Shaping a nanobody against a clostridial repeat protein

A glutamate on one of the target's helices sits in a cradle of nanobody side chains, paired with an arginine, hydrogen-bonded to a serine and flanked by a tyrosine ring. The target is a tetratricopeptide repeat protein from Clostridia. All structures and binding outcomes here are computed predictions, and none comes from an experiment.

Target sequence: MLKKKLRGKSKFLKKMNELMEIYSRNQDTAFAYRELLGLESMIRYEGEQAMFDLNKASLLYDMGRYREAETVLKQIPSINPTFDAMCESLRFKLLEVR

Starting nanobody: QLQLVESGGGLVQPGGSLRLSCEASGFTVSSYIMGWYRQAPGKQRELVAYISPRGITKYADSVKGRFTISRDNAKNTVYLQMNSLRPEDTAIYYCAKLEFLYFGQMYVYWGKGTPVTVSS

Structure prediction before any mutation:
Amino acid sequence: MLKKKLRGKSKFLKKMNELMEIYSRNQDTAFAYRELLGLESMIRYEGEQAMFDLNKASLLYDMGRYREAETVLKQIPSINPTFDAMCESLRFKLLEVR
Amino acid sequence: QLQLVESGGGLVQPGGSLRLSCEASGFTVSSYIMGWYRQAPGKQRELVAYISPRGITKYADSVKGRFTISRDNAKNTVYLQMNSLRPEDTAIYYCAKLEFLYFGQMYVYWGKGTPVTVSS
């Protein structure tokens, strides 16, 4: 509930978007993963936690740490169809490499 | 060139049914997450349902039990069967190809849309 009210003003989401921009340019997965973990303390709401976990699983996938990525992905709750589609996309990618 | 062509929209009475079709060209529907979005006047476009390459389906709460997404790979076509239609289902319905990127980004390629009106 609280996540819908504050999503557009989230400090966590702002920082995550900044990290995404850096990652899109340098493709430094280890750096992105470390920086993402540093954002965990900014998480205040369930939707932020879900988004954090999805991106954590995505970076673990990029590092070849597939079992860990799968474990994180399994813990993510259903939020809404759009978010769930993102999770399913990663689940499909994990199936292709196993 | 990628194209998504929706059809099957129209005017229907409450409680009625419609089947929307989305024929894709330029790519294979079974290789992507395919979805249906809708946009009512004055509202944001929302994802109504999706089907994954594995055949996993998900639905918005407002349509669960009434709508069914499916696909026919031989025809490269995705369907939305809409049953027990309500006036609040009135919207333009868009077929979509969905790709998750990273950090909350999803790329969505939409068709032109097909209007659905549910009215007495």

Numbering runs sequentially along each chain, without an antibody scheme. The glutamate is target Glu88, and its partners are Arg54, Ser52 and Tyr50 of the binder's CDR2 loop. The CDR3 loop covers a more hydrophobic surface, including target Leu19, Met20, Tyr23 and Met86. Each candidate adds script-chosen substitutions to the best binder so far, the incumbent, and is judged against it.

Candidate 1 combines p.Ile56Ser and p.Tyr102Arg, and is predicted to be roughly neutral. The small serine gives up most of isoleucine's contact with target Glu88, while the arginine keeps contact with target Tyr23 and also reaches Asp62. A loss and a gain may cancel. The starting design stays.

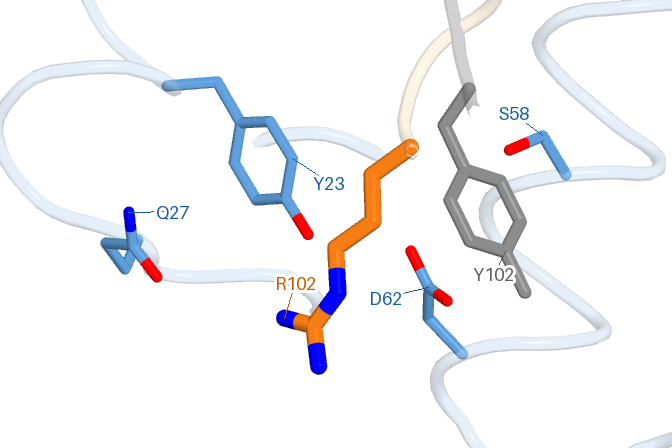
The p.Tyr102Arg site near target Tyr23 and Asp62, with the old binder laid onto the new pose, the old side chain gray, the new one orange and target residues blue. These views use one predicted model apiece and draw its polar contacts as dashes; the description keeps to bonds found in a majority of the models.

Candidate 2, with p.Ser52Thr, p.Phe103Met and p.Gly104Tyr, is less likely to bind, by the model. In the incumbent, Ser52 hydrogen-bonds to target Glu88, and Phe103 lies against target Met16, Leu19, Met20, Tyr23, Asn55 and Leu59. The variant cannot be placed reliably, so its new contacts are unknown.

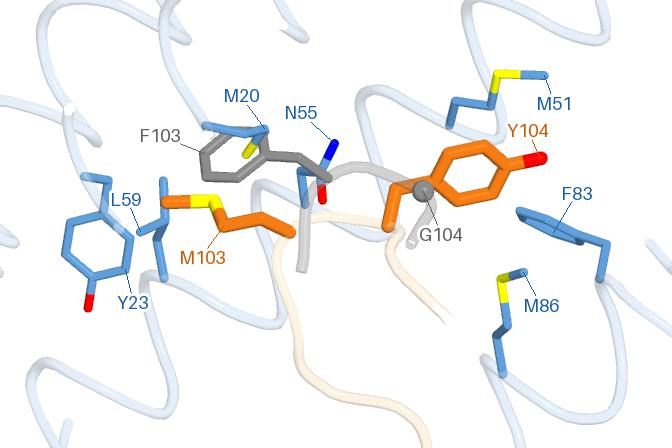
The p.Phe103Met and p.Gly104Tyr sites with target Met20, Tyr23 and Asn55.

Candidate 3 brings p.Leu98Phe, p.Phe100Ile and p.Gln105Met to CDR3, a set predicted to be deleterious. The original Phe100 rests on target Leu54, Met86 and Ser89, and Gln105 on Met20. Isoleucine may cover less surface than the ring, but there is no dependable structure to check.

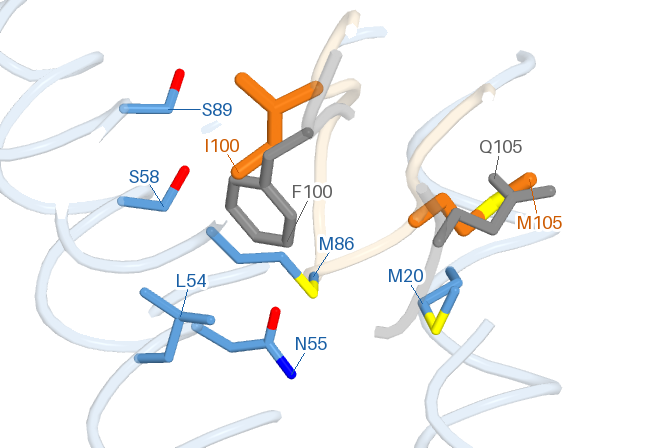
The p.Phe100Ile and p.Gln105Met sites with target Met20, Leu54 and Met86.

In candidate 4, p.Pro53Ser, p.Lys58Asn and p.Tyr102Leu are predicted to diminish binding. The old residues meet target Phe92, Asp84 and Tyr23, respectively. The new arrangement is uncertain, though neutral asparagine cannot reproduce lysine's salt bridge to Asp84, which is one plausible cost.

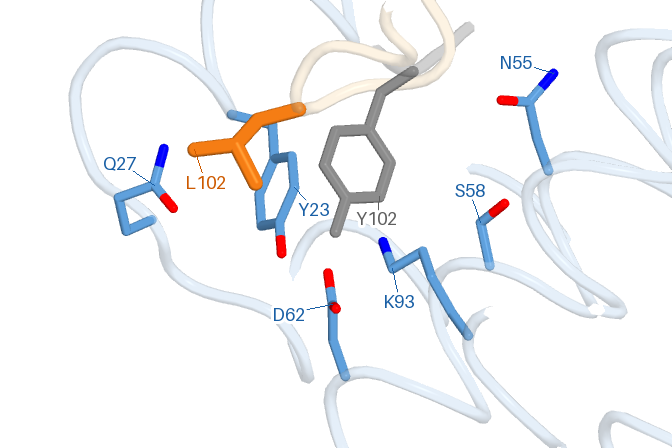
The p.Tyr102Leu site near target Tyr23 and Asp62, with the variant laid onto the earlier pose.

Candidate 5 carries p.Ile56Asn, p.Lys58Asp and p.Phe103Gly, and is predicted to be harmful. No clear pose emerges. Chemistry suggests two problems: aspartate puts a negative charge where lysine pairs with target Asp84, and glycine removes the side chain covering the patch around target Met20.

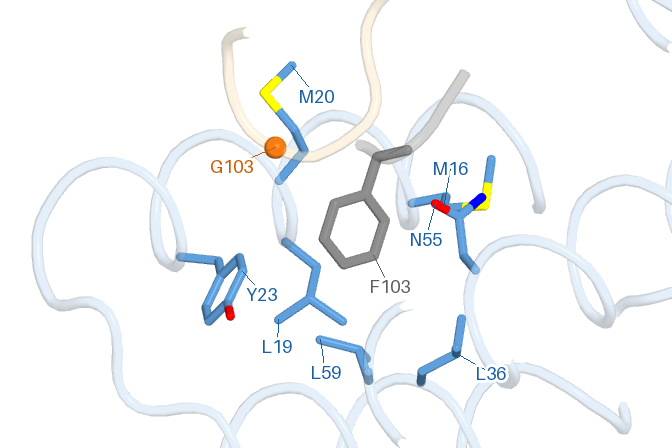
The p.Phe103Gly site near target Leu19, Met20 and Tyr23, with the variant laid onto the earlier pose.

With p.Arg54Lys, p.Phe103Thr and p.Met106Val, candidate 6 is less likely to bind, by the model. The incumbent's Arg54 pairs with target Glu88 and leans on Leu95, while its Met106 meets target Met86. All three replacements are smaller and may fall short of their partners, though their placement is unresolved.

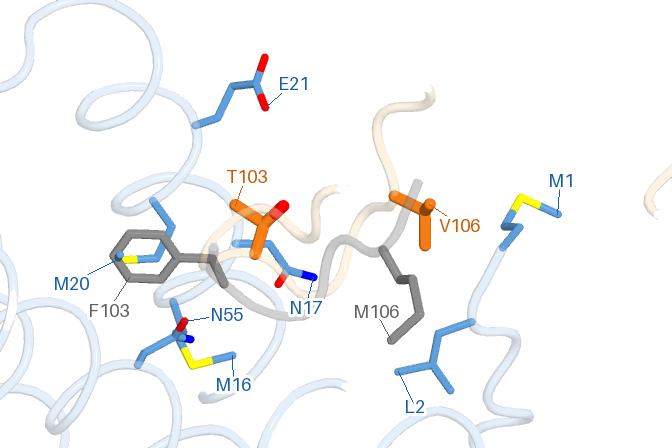
The p.Phe103Thr and p.Met106Val sites with target Met16, Met20 and Asn55.

Candidate 7 pairs p.Tyr50Arg with p.Phe103Ser, and the predicted effect is deleterious. Binder Tyr50 normally lies across target Asp84, Ala85 and Glu88, so both CDR2 and CDR3 lose an aromatic contact residue. Poorer packing is a reasonable guess, with no trustworthy pose to confirm it.

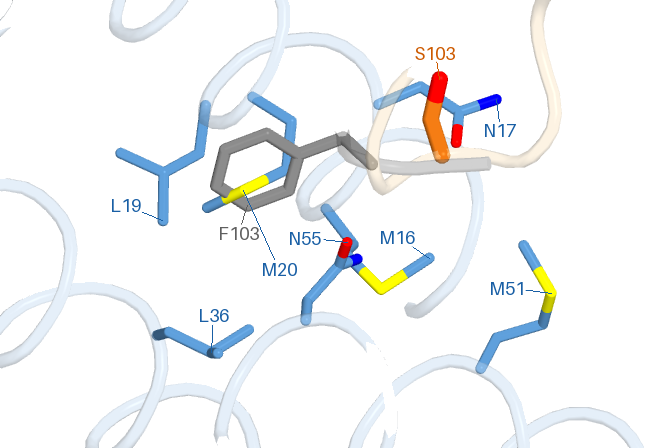
The p.Phe103Ser site with target Met16, Leu19 and Met20.

Candidate 8 makes p.Ser52Thr, p.Phe103Met and p.Gly104Ser, together predicted to diminish binding. It repeats candidate 2 with a smaller residue at 104, where glycine grazes target Met51, Asn55 and Met86. Tyrosine's bulk therefore seems not to be the whole explanation there. The geometry is again uncertain, and no substitution can be singled out.

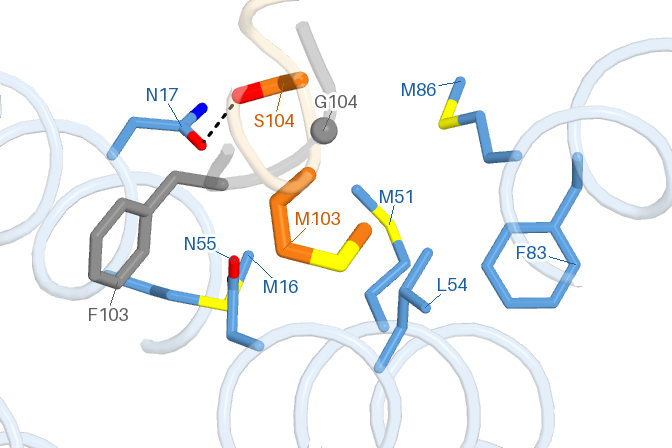
The p.Phe103Met and p.Gly104Ser sites with target Met51, Asn55 and Met86.

Candidate 9 introduces p.Ser31Arg and p.Phe100Tyr, and is predicted to boost binding. Tyr100 keeps a ring against target Met86 and Ser89, and trades contact with Leu54 for packing and a hydrogen bond at Ser58. In CDR1, Arg31 brushes target Phe92, where serine has no steady partner. Tyrosine plausibly suits this partly polar surface, but the pair shares the credit. Both substitutions enter the new incumbent.

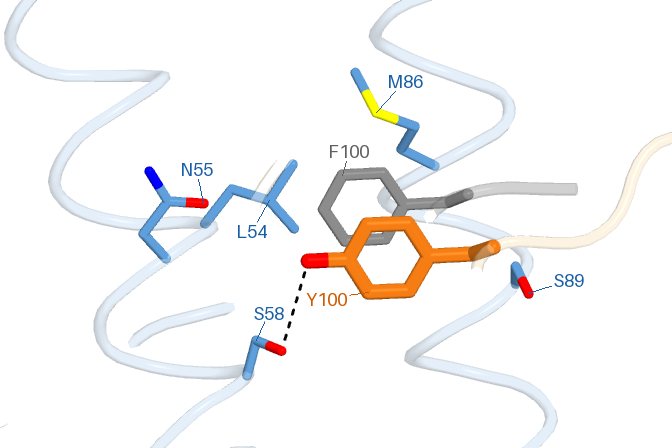
The p.Phe100Tyr site with target Ser58, Met86 and Ser89.

Candidate 10 adds p.Tyr59Leu, p.Tyr102Val and p.Phe103Tyr, and is far less likely to bind, by the model. Binder Tyr59 only skims target Pro81, whereas both CDR3 rings contact target Tyr23. A hydroxyl at 103 could be costly to bury among leucines and methionines, although the model settles on no clear complex.

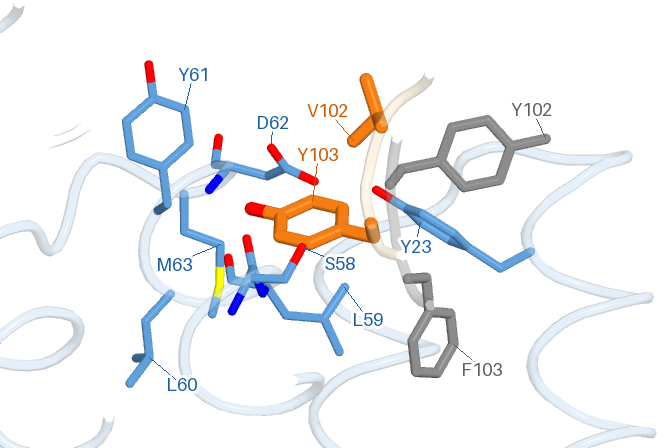
The p.Phe103Tyr and p.Tyr102Val sites near target Tyr23 and Leu59, with the variant laid onto the earlier pose.

In candidate 11, p.Lys58Thr, p.Leu101Val and p.Tyr102Arg are predicted to be harmful. The new contacts cannot be read reliably. Since Arg102 appears in the neutral candidate 1 and Leu101 hardly reaches target Lys93, suspicion falls on losing the salt bridge to target Asp84.

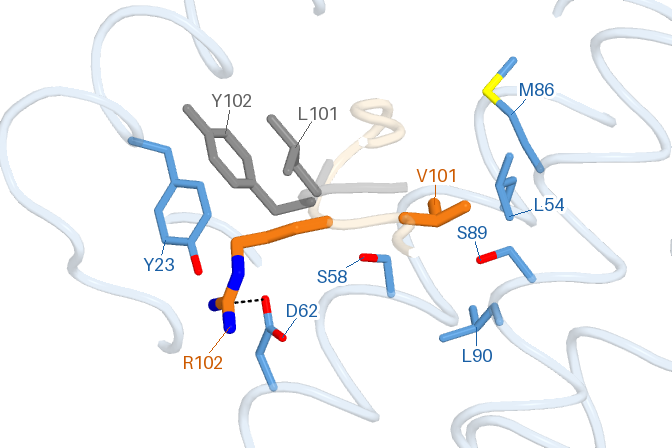
The p.Tyr102Arg and p.Leu101Val sites with target Tyr23, Ser58 and Asp62.

Candidate 12 combines p.Arg31Phe, p.Ile33Tyr and p.Tyr102Phe, and is predicted to be strongly deleterious. The incumbent's Ile33, in CDR1, fits against target Glu88 and Ser89. A tyrosine might crowd that spot, but without a credible pose this remains conjecture.

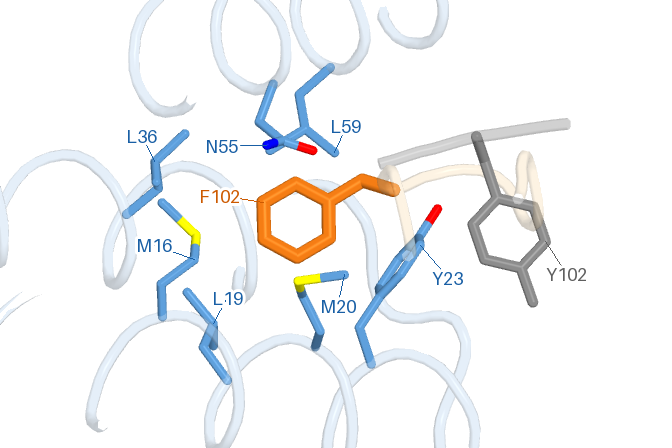
The p.Tyr102Phe site with target Met20, Tyr23 and Leu59.

Candidate 13 carries p.Tyr102Gly, p.Phe103Met and p.Gln105Arg, and is far more likely to bind, by the model. Met103 keeps phenylalanine's contacts with target Leu19, Met20, Tyr23, Asn55 and Leu59, loses Met16, and gains a backbone hydrogen bond to Ser58. Gly102 gives up the packing against target Tyr23, while Arg105 lightly touches Tyr23 and Gln27.

Glycine may free the loop to seat the flexible methionine. Met103 also occurs in candidates 2 and 8, so any value it has seems to depend on the accompanying residues. All three substitutions are carried forward.

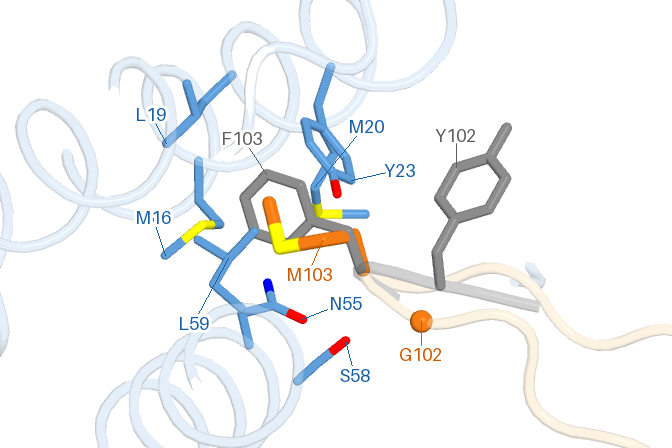
The p.Phe103Met and p.Tyr102Gly sites with target Met20, Tyr23 and Ser58.

With p.Tyr50Val, p.Met103Ile and p.Met106Tyr, candidate 14 is predicted to diminish binding sharply. The incumbent's Tyr50 spans target Pro81, Asp84, Ala85 and Glu88 and hydrogen-bonds to the Asp84 backbone. Valine offers neither that reach nor a hydroxyl. The variant's placement is doubtful, and replacing the flexible methionines could also contribute.

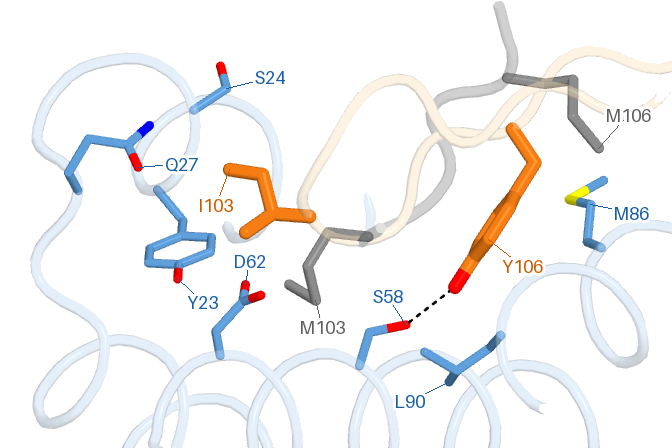
The p.Met103Ile and p.Met106Tyr sites with target Tyr23, Ser58 and Met86.

Candidate 15 makes p.Tyr100Phe, p.Met103Phe and p.Val108Ile, a combination predicted to be harmful. The restored phenylalanines pack broadly, even reaching target Leu90 and Ala32, and position 108 still has no steady contact. However, backbone hydrogen bonds from 100 to target Ser89 and from 103 to target Ser58 disappear. The loop's seating may matter more than added hydrophobic contact.

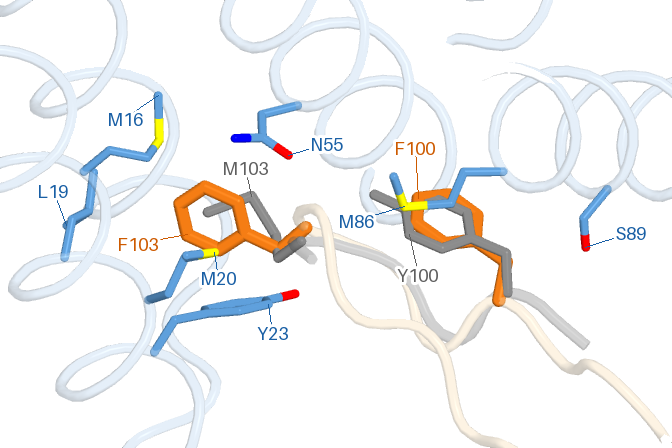
The p.Met103Phe and p.Tyr100Phe sites with target Tyr23, Met86 and Ser89.

Candidate 16, with p.Arg31Tyr, p.Tyr59Ser and p.Met103Gln, is much less likely to bind, by the model. In this incumbent Arg31 forms a salt bridge with target Glu96, which tyrosine loses. Gln103 holds only target Met20 and Tyr23, suggesting that a polar amide suits the patch poorly. Binder Tyr100 regains a hydrogen bond to target Ser58, apparently too little to compensate.

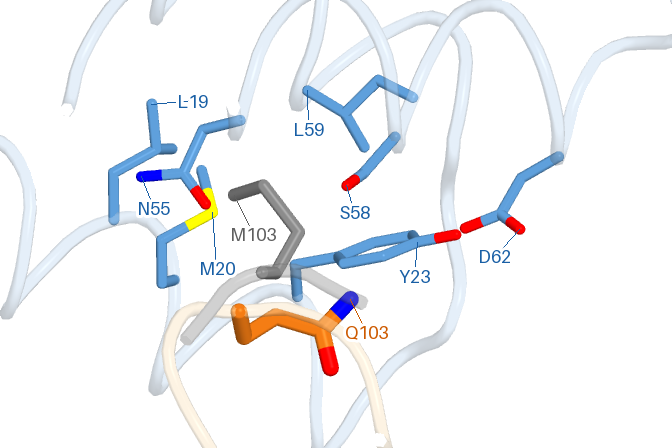
The p.Met103Gln site with target Leu19, Met20, Tyr23 and Leu59.

In candidate 17, p.Arg31Leu, p.Tyr50Ala and p.Gly102Leu are predicted to be very harmful. Neither leucine finds a steady partner, the salt bridge to target Glu96 goes, and the binder shifts. Ala50 now meets target Phe92, and framework Leu47 moves from target Pro81 to Glu88. The replaced residues probably help hold the nanobody in register.

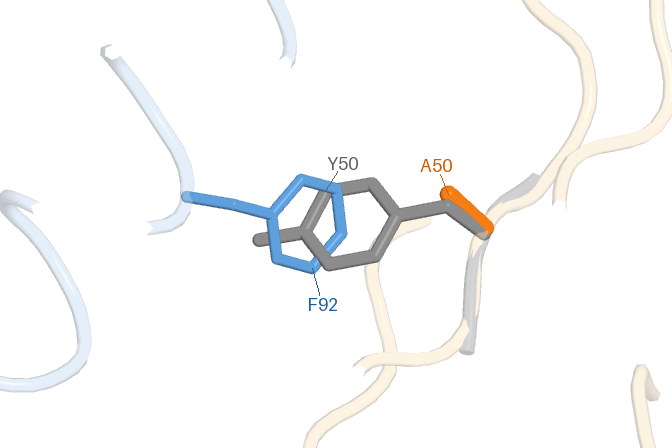
The p.Tyr50Ala site beside target Phe92, with the old binder laid onto the new pose.

Candidate 18 brings p.Glu99Asp, p.Leu101Arg and p.Met106Leu, and is predicted to be beneficial. Asp99 has no steady contact, Arg101 just grazes target Lys93, and Leu106 keeps target Met86 while releasing Ala85. Binder Tyr50 also loses touch with target Pro81. These contacts do not explain the gain. All three substitutions join the incumbent.

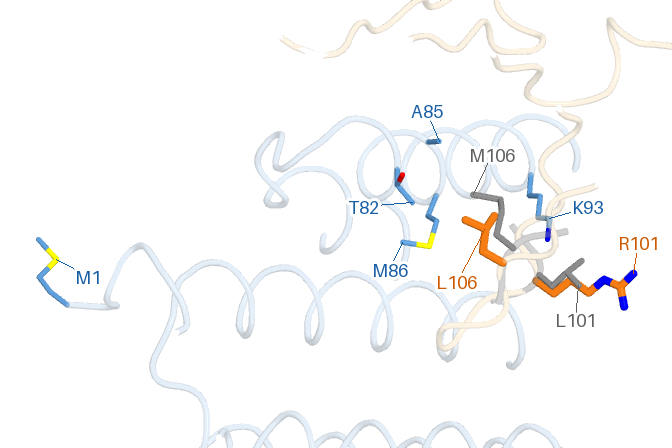
The p.Met106Leu and p.Leu101Arg sites with target Ala85, Met86 and Lys93.

Candidate 18 is the best design overall, with a confidently modelled interface, and is predicted to be far more likely to bind than the start. It carries p.Ser31Arg, p.Glu99Asp, p.Phe100Tyr, p.Leu101Arg, p.Tyr102Gly, p.Phe103Met, p.Gln105Arg and p.Met106Leu.

Final sequence: QLQLVESGGGLVQPGGSLRLSCEASGFTVSRYIMGWYRQAPGKQRELVAYISPRGITKYADSVKGRFTISRDNAKNTVYLQMNSLRPEDTAIYYCAKLDYRGMGRLYVYWGKGTPVTVSS

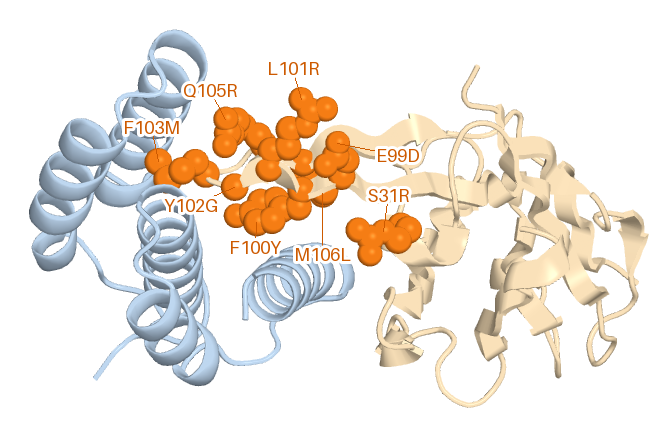
The whole final complex, with the target pale blue, the binder pale orange and side chains that differ from the start as orange spheres.

The predictions favor a binder that answers this target's acidic residues with positive charges: Lys58 for target Asp84, Arg54 for Glu88 and Arg31 for Glu96. Along the same helix they favor the ring and hydroxyl of binder Tyr50, a small hydrogen-bonding Ser52 and an aliphatic Ile33. In CDR3, the preferred combination is Tyr100 and Leu106 against target Met86, and a flexible, hydrophobic Met103 on target Leu19, Met20, Tyr23 and Leu59, accompanied by Gly102 and by Arg105, which ends up hydrogen-bonded to target Gln27.

Because substitutions always arrive in groups, each preference is an inference. With that caution, the predictions argue against removing the salt-bridging charges, replacing the ring at binder position 50, enlarging 33 or 104, or putting a small or polar side chain at 103.